The target is gluconate 2-dehydrogenase subunit 3 from Glycomyces, possibly a single domain of it: MRTLRLAGAASVALLALGACGSQQGAALFVGDERVPETTIDGYVATIADFRADQGEDLGIHDYSGDREQVVVYVLYSELGEALDLTPVSSAGADGLEAIAVQAEDYFQQLVERSEPRPLTESETAAAAEAAATDANVAAYTQADFELLAGFTDDLAGYIEEYDISVNPRYGDFDLSPLPSVFPVEVPQR

The starting design is a 64-residue minibinder: MSSREELFQELFNRLKELSEGNPEAAEVLEEAIEALEEGDFERAKRIVFNYIFFRPYYRYYRRR

Predicted complex (target, then binder):
Amino acid sequence: MRTLRLAGAASVALLALGACGSQQGAALFVGDERVPETTIDGYVATIADFRADQGEDLGIHDYSGDREQVVVYVLYSELGEALDLTPVSSAGADGLEAIAVQAEDYFQQLVERSEPRPLTESETAAAAEAAATDANVAAYTQADFELLAGFTDDLAGYIEEYDISVNPRYGDFDLSPLPSVFPVEVPQR
Amino acid sequence: MSSREELFQELFNRLKELSEGNPEAAEVLEEAIEALEEGDFERAKRIVFNYIFFRPYYRYYRRR
Repeated sequence: MRTLRLAGAASVALLALGACGSQQGAALFVGDERVPETTIDGYVATIADFRADQGEDLGIHDYSGDREQVVVYVLYSELGEALDLTPVSSAGADGLEAIAVQAEDYFQQLVERSEPRPLTESETAAAAEAAATDANVAAYTQADFELLAGFTDDLAGYIEEYDISVNPRYGDFDLSPLPSVFPVEVPQR
Repeated sequence: MSSREELFQELFNRLKELSEGNPEAAEVLEEAIEALEEGDFERAKRIVFNYIFFRPYYRYYRRR
């Protein structure tokens, strides 16, 4: 009786966990990998706690930027795994730190393997407009944009090949016309 | 020199130039140099790449 109940409870729990997993909102898909909303939100909370410990003033804008950073880190980490890129050792790191180390290393590998190309007229105009309103973009050289354009071309191909999609609550791909390390534009609120 | 070595050298030199007028860049340069002194060349490259391309592009500096 109890063994049968435990077996039945375990079976129901497995089905419920499977059903809950399939019904839980996903934030990101990369090939066969499904990234839950709770994973992204958990990492964002970790960043928020770290910022609070540093005495930073955390506004709503900061949470949107943190979410964008997490989505992009998880995207590059999962994409690097799907591409079988050379992993970096993350021994002693876990959670967000491990994902960040992977994402940054995979991003470097993806850029180093891309072929820089000249910007189109549309991309040149977008870069100039962004540079006028964003000091970090203004610091990029022409060579930097050419590297990012090559990387963005490769990324567009990977998105198609691995059927990569982002839940609109977490962002939309924005690969054109501005070449960018942040291919996902997070909704501002 | 390989394309990887040329890219790293160029970005590292840009970090050195930026560090002369930017305290944040100077701190990043010190971190990259420490990694190089420890023989951790992959970490040094990651630090430089992320400062040039990844960290400054984050929305944290988009307050204007």

The site is mostly helical. On the binder's third helix, Phe49 rests on target Gln108 and Val111, Asn50 hydrogen-bonds to target Glu104, and Phe53 sits among target Phe107, Tyr140, Asp144, Leu148 and Val181. The aromatic loop that follows lies along target Gln69, Tyr73 and Phe182. From the first helix, binder Arg4 and Arg14 reach the target's acidic Glu112 and Asp144. All structures and outcomes here are computed, and none has been checked by experiment.

## Variant 1

Q: What does Phe53Asn + Tyr58His do to the starting design?

A: The pair is predicted to diminish binding. Binder Phe53 fills a largely hydrophobic pocket, while Tyr58 lies against target Gln69 and Tyr73. With both replaced, the binder cannot be placed reliably. A small polar amide is plausibly a poor substitute for a phenyl ring, but the two effects are not separated here. The start remains the working design.

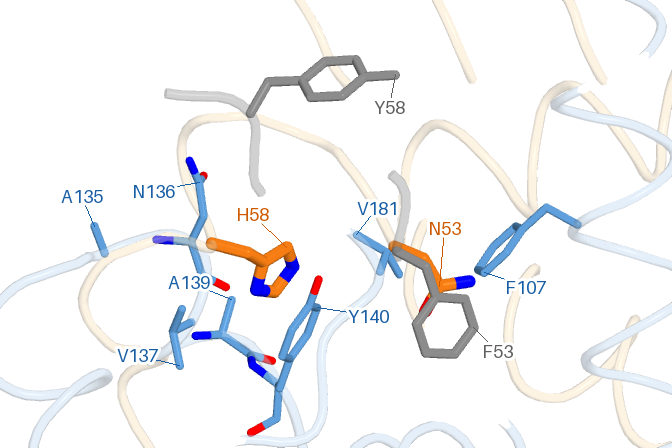
Phe53Asn + Tyr58His laid onto the earlier pose, with old side chains gray, new ones orange and target residues, including Phe107, Tyr140 and Val181, blue. Each close-up shows one of several predicted models, with close polar atoms joined by dashes; a bond that most other predictions lack is treated as absent in the text.

## Variant 2

Q: How does Arg55Pro, in the binder's loop, fare?

A: Predicted binding is greatly improved. The arginine has no consistent partner, whereas the proline rests on target Asn136. The pose shifts: binder Phe49 gains target Phe107, binder Tyr51 gains a backbone hydrogen bond with target Asn136, and binder Asn50 now bonds to the backbone of target Glu104. Binder Arg46 loses its bond to target Gln108. Proline may help by stiffening the backbone just past the helix. It enters the working design.

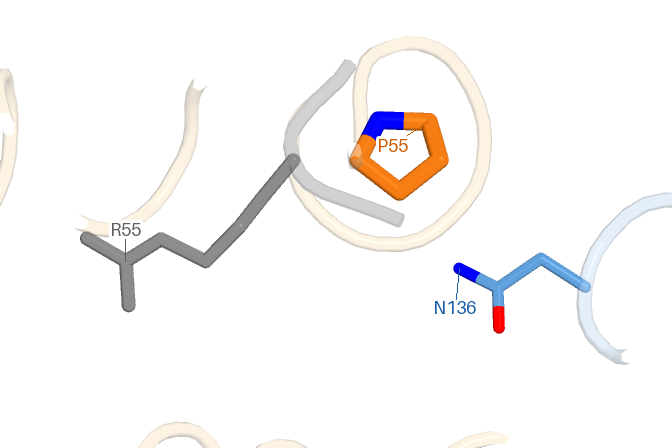
Arg55Pro beside target Asn136.

## Variant 3

Q: What follows from the loop mutations Phe54Asn + Tyr61Trp?

A: This variant is predicted to bind better. Binder Phe54 touches target Val72, Tyr73, Tyr76, Phe107 and Phe182, of which asparagine keeps only Phe107. Position 61 trades target Tyr73 for Leu96 and Glu97 while keeping Ala100, and binder Pro56 gains target Pro177. The broad indole may suit the nonpolar surface there, though either mutation could be responsible. Both are carried forward.

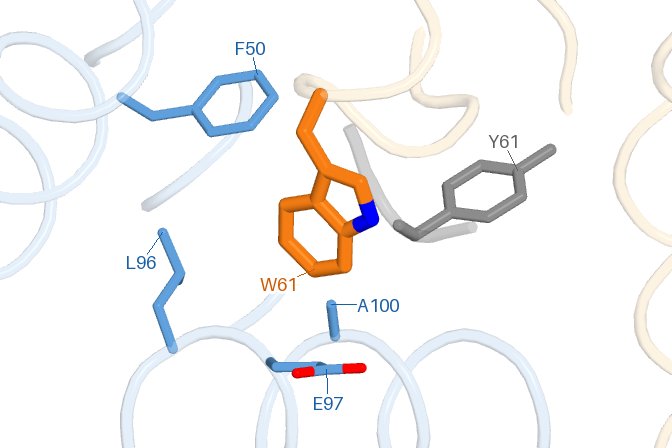
Tyr61Trp near target Phe50, Leu96, Glu97 and Ala100, with the old binder laid onto the new pose.

## Variant 4

Q: What is the effect of Arg4Asn + Tyr57Lys?

A: It is far inferior by the score, and is dropped. Binder Arg4 forms a salt bridge with target Glu112, and binder Tyr57 lies on target Glu68 and Val72, with backbone hydrogen bonds to Gln69 and Tyr73. The variant sits differently, with Asn4 meeting target Phe50 and Asp53 and Lys57 finding no lasting partner. Losing either anchor could account for the result.

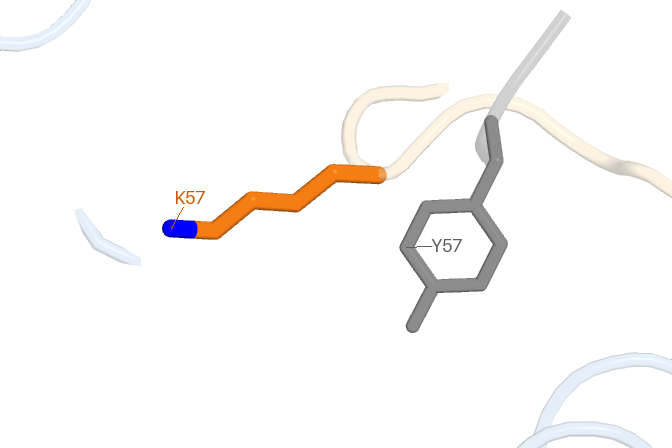
Tyr57Lys, with the old binder laid onto the new pose and no target residue near enough to draw.

## Variant 5

Q: How does Tyr51Leu + Tyr57Gln compare with the working design?

A: Predicted binding is sharply reduced. Binder Tyr51, on the third helix, lies against target Asn136, and Tyr57 against target Glu68 and Val72. No dependable pose emerges without them. Their hydrogen bonds involve backbone, but the rings may help hold the chain in position. Both tyrosines stay.

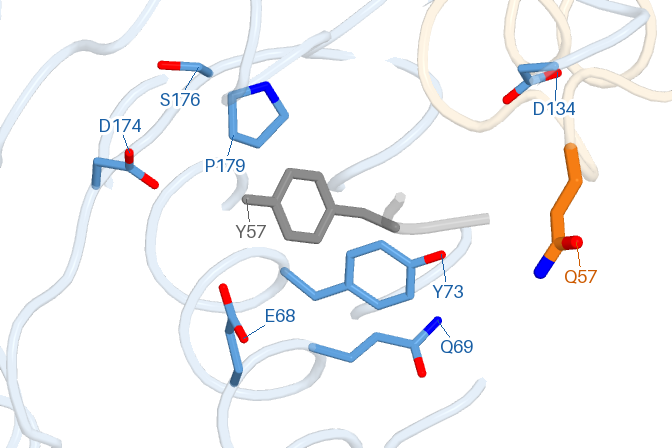
Tyr57Gln laid onto the earlier pose, near target Glu68, Gln69 and Tyr73.

## Variant 6

Q: What happens with Asn50Phe on the third helix?

A: It is predicted to bind much worse, and is set aside. The phenyl ring reaches target Tyr73, Tyr76 and Phe107, but cannot make the asparagine's hydrogen bond to the backbone of target Glu104. The binder shifts, and its Tyr51 loses the bond with target Asn136. The added bulk seems to displace a better arrangement.

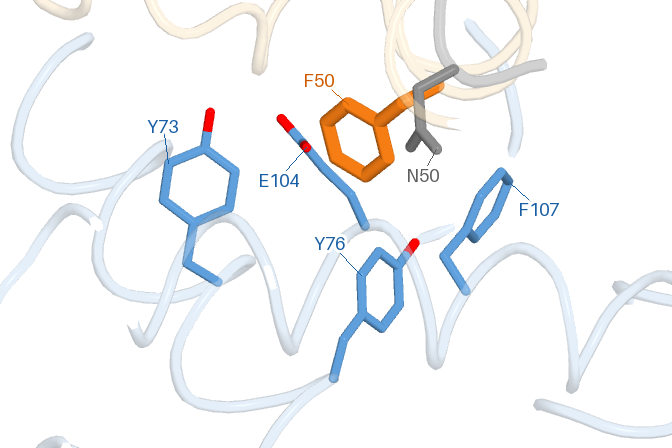
Asn50Phe among target Tyr73, Tyr76, Glu104 and Phe107.

## Variant 7

Q: What does Phe49Asn do, one position earlier?

A: It is predicted to diminish binding severely. Binder Phe49 covers Phe107, Gln108, Val111 and Glu112 along a target helix, and with asparagine the placement becomes uncertain. That surface probably needs a broad nonpolar partner, so the short amide falls short. Phe49 is retained.

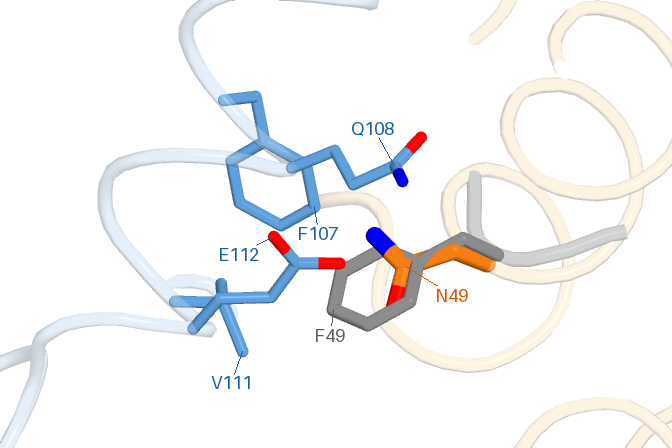
Phe49Asn facing target Phe107, Gln108, Val111 and Glu112.

## Variant 8

Q: How does Phe53Asn fare alone?

A: Predicted binding is greatly reduced. The binder loses the ring that sits against target Phe107, Tyr140, Asp144 and Leu148, and no reliable complex results. Unlike the first variant, this one isolates the mutation and suggests that filling the pocket is central to the interface. The working design keeps Phe53.

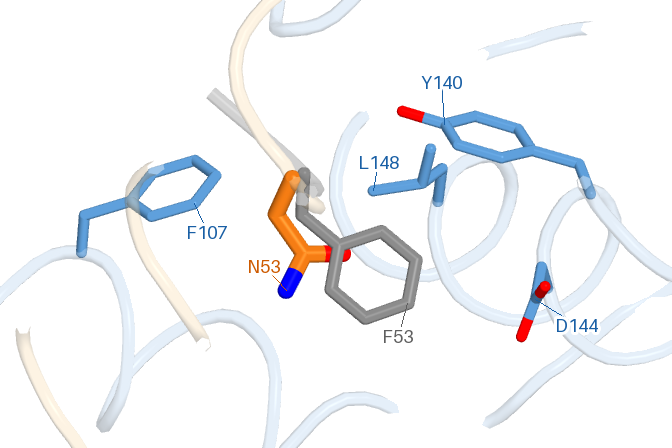
Phe53Asn laid onto the earlier pose, among target Phe107, Tyr140, Asp144 and Leu148.

## Variant 9

Q: What comes of Phe49Tyr, which adds a hydroxyl?

A: The variant is far inferior by the score, and is not kept. Tyrosine still touches target Gln108, Val111 and Glu112 but loses Phe107, and binder Pro56 leaves target Pro177. Burying a hydroxyl without a partner is costly, which may apply here. Together with Phe49Asn, this suggests that the position tolerates polarity poorly.

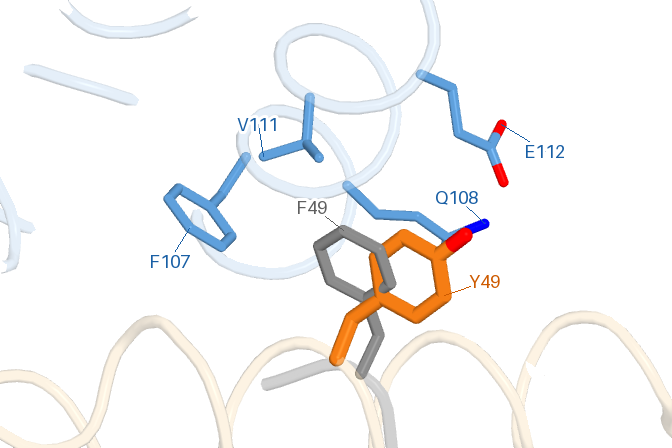
Phe49Tyr beside target Phe107, Gln108, Val111 and Glu112.

## Variant 10

Q: How does the design respond to Tyr58Glu in the loop?

A: It is predicted to bind far worse. Binder Tyr58 only grazes target Gln69 and Tyr73. Glutamate gains a backbone hydrogen bond with Gln69, but its neighbor Tyr57 loses its hold on target Val72 and Tyr73. The mutation may unsettle the loop, and a negative charge may be unwelcome at this acidic site. Tyr58 remains.

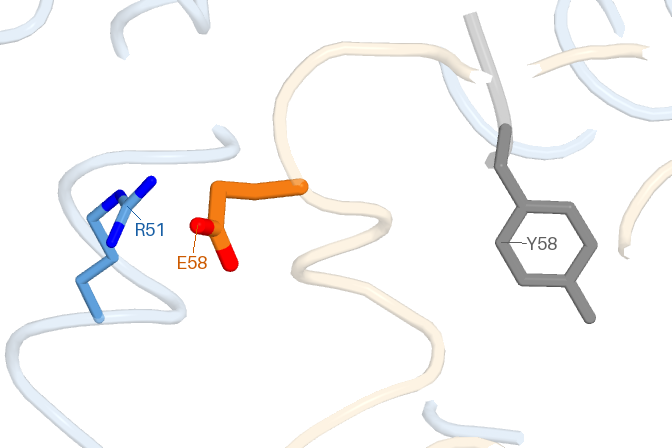
Tyr58Glu near target Arg51, with the old binder laid onto the new pose.

## Variant 11

Q: What is the outcome of Phe53Tyr + Asn54Tyr?

A: Predicted binding is reduced, so neither is adopted. Binder Tyr53 keeps the pocket contacts and hydrogen-bonds to target Asp144, while Tyr54 adds target Val181 and Phe182, bonding to the Val181 backbone. Meanwhile binder Arg14 leaves target Ala139, and binder Tyr57 loses its bond with target Tyr73. The new bonds may not repay the cost of stripping water from the hydroxyls, though the contacts do not settle the cause.

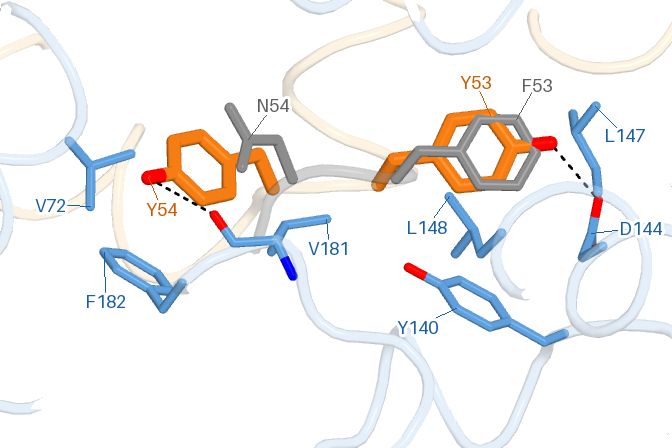
Phe53Tyr + Asn54Tyr with target Tyr140, Asp144, Leu148, Val181 and Phe182.

## Variant 12

Q: What does Tyr58Trp do in the loop?

A: It is predicted to diminish binding greatly, and is discarded. The tyrosine's light contact with target Gln69 and Tyr73 gives way to a binder with no trustworthy placement. So little contact does not explain so large a loss. As with glutamate, the loop's shape may be affected.

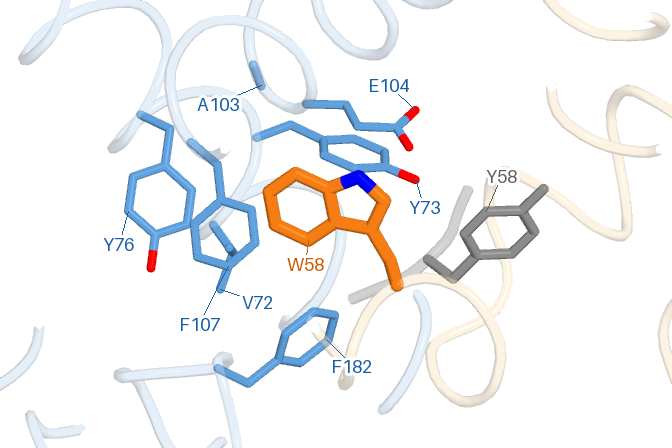
Tyr58Trp near target Val72, Tyr73, Tyr76, Phe107 and Phe182.

## Variant 13

Q: How does Leu18Tyr, on the first helix, compare?

A: By the score it is much inferior. Binder Leu18 just brushes target Ala135 and Asn136. Tyrosine settles on target Ala139, which binder Arg14 no longer touches, and binder Tyr51 loses its bond with target Asn136. The larger ring appears to crowd its neighbors, and leucine stays.

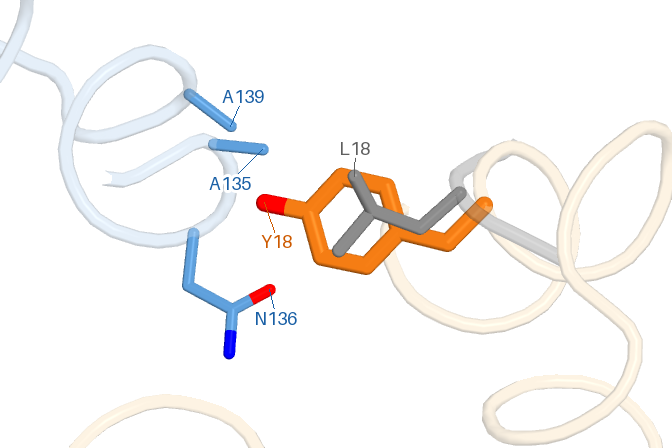
Leu18Tyr beside target Ala135, Asn136 and Ala139.

## Variant 14

Q: What results from Arg46Trp + Trp61Met?

A: The variant is predicted to bind much worse. Binder Arg46 lies against target Val101, Glu104 and Asp105, and binder Trp61 against target Leu96, Glu97 and Ala100. The new pose is too uncertain to read. Removing a positive charge beside two acids could matter, as could losing the indole's flat face. Neither mutation is kept.

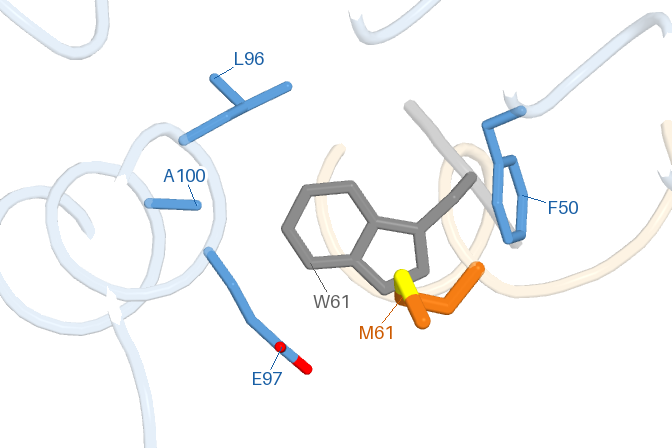
Trp61Met with target Phe50, Leu96, Glu97 and Ala100.

## Variant 15

Q: What is the effect of Pro56Leu in the loop?

A: It is predicted to boost binding. Proline touches target Pro177, whereas leucine lies on target Gln69, Val72 and Tyr73 and makes a backbone hydrogen bond with Gln69. As the pose shifts, binder Tyr57 gives up that patch for target Glu104, while binder Asn54 and Trp61 both gain target Tyr73. Leucine offers a longer nonpolar side chain and a backbone NH that proline lacks, and either may help. It joins the working design.

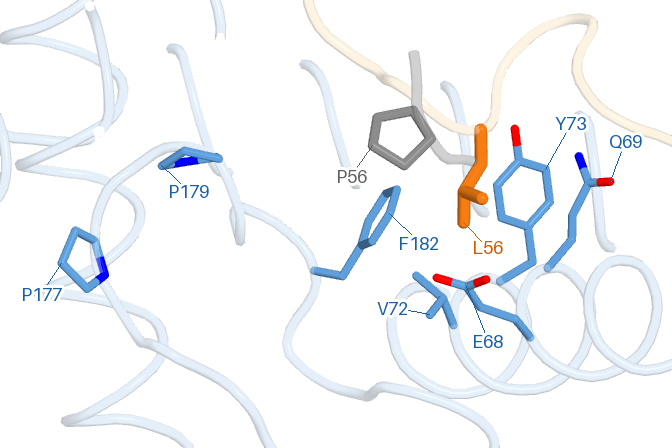
Pro56Leu near target Gln69, Val72, Tyr73 and Pro177.

## Variant 16

Q: With Leu56 in place, how does Asn50Phe fare?

A: Predicted binding is again sharply reduced. The ring reaches the same target aromatics and forfeits the bond to the backbone of target Glu104. The binder moves, breaking the bonds from its Asn54 to target Tyr73 and its Leu56 to target Gln69. The same result in two backgrounds argues for a compact hydrogen-bonding residue, and Asn50 stays.

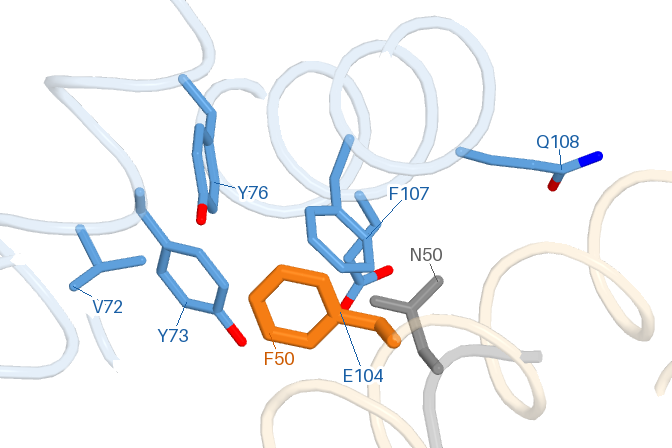
Asn50Phe with target Val72, Tyr73, Tyr76, Glu104, Phe107 and Gln108.

## Variant 17

Q: What happens with Pro55His?

A: It is far inferior by the score. Binder Pro55 now rests on target Val181, and histidine leaves the complex without a credible pose. Since proline outperforms both arginine and histidine, its backbone restraint may matter more than any one contact. It is retained.

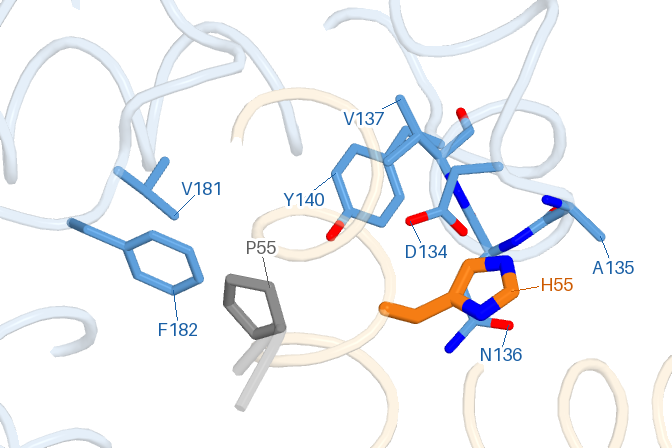
Pro55His laid onto the earlier pose, near target Asn136, Tyr140, Val181 and Phe182.

## Variant 18

Q: What does Arg14Met do on the first helix?

A: It is predicted to diminish binding strongly. Binder Arg14 lies on target Ala139 and forms a salt bridge with Asp144. Methionine is also long but has no charge, and the variant cannot be positioned with confidence. The salt bridge is probably an important anchor, and Arg14 stays.

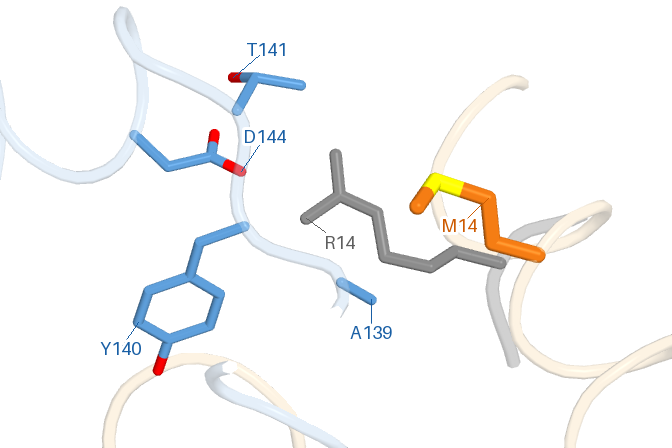
Arg14Met laid onto the earlier pose, beside target Ala139, Tyr140, Thr141 and Asp144.

## The resulting design

The best design is variant 15, which carries Phe54Asn + Arg55Pro + Pro56Leu + Tyr61Trp. It is predicted to bind far better than the start, through a confidently modelled interface.

Its sequence is: MSSREELFQELFNRLKELSEGNPEAAEVLEEAIEALEEGDFERAKRIVFNYIFNPLYYRYWRRR

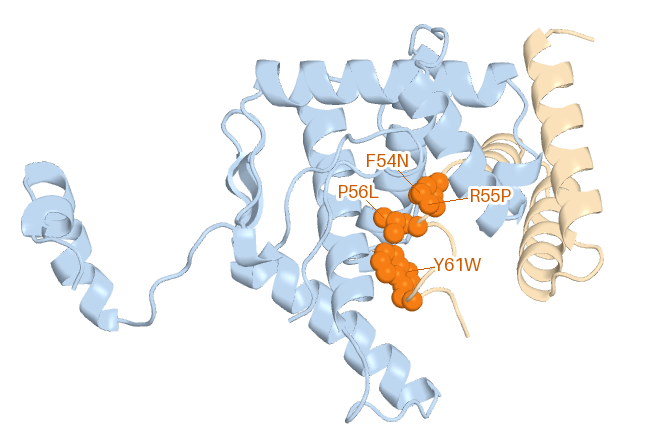
The whole final complex, with the target pale blue, the binder pale orange and the side chains that differ from the start as orange spheres.

The predictions favor a nonpolar core, with binder Phe49 on target Phe107 and Val111, and binder Phe53 among target Phe107, Tyr140 and Leu148. Between them, they favor the small amide of Asn50, bonded to the backbone of target Glu104. Around this core, binder Arg4, Arg14 and Arg46 pair with target Glu112, Asp144 and Asp105 respectively, although only Arg14 is tested alone.

In the binder's loop, the predictions favor proline at 55, leucine at 56 and tyrosine at 58. Support for Asn54 and Trp61, and for keeping Tyr51 and Tyr57, comes only from paired mutations. The changes to avoid, by these predictions, are polar side chains at binder position 49, a small polar one at 53, bulky rings at 18 and 50, and loss of the positive charge at 14.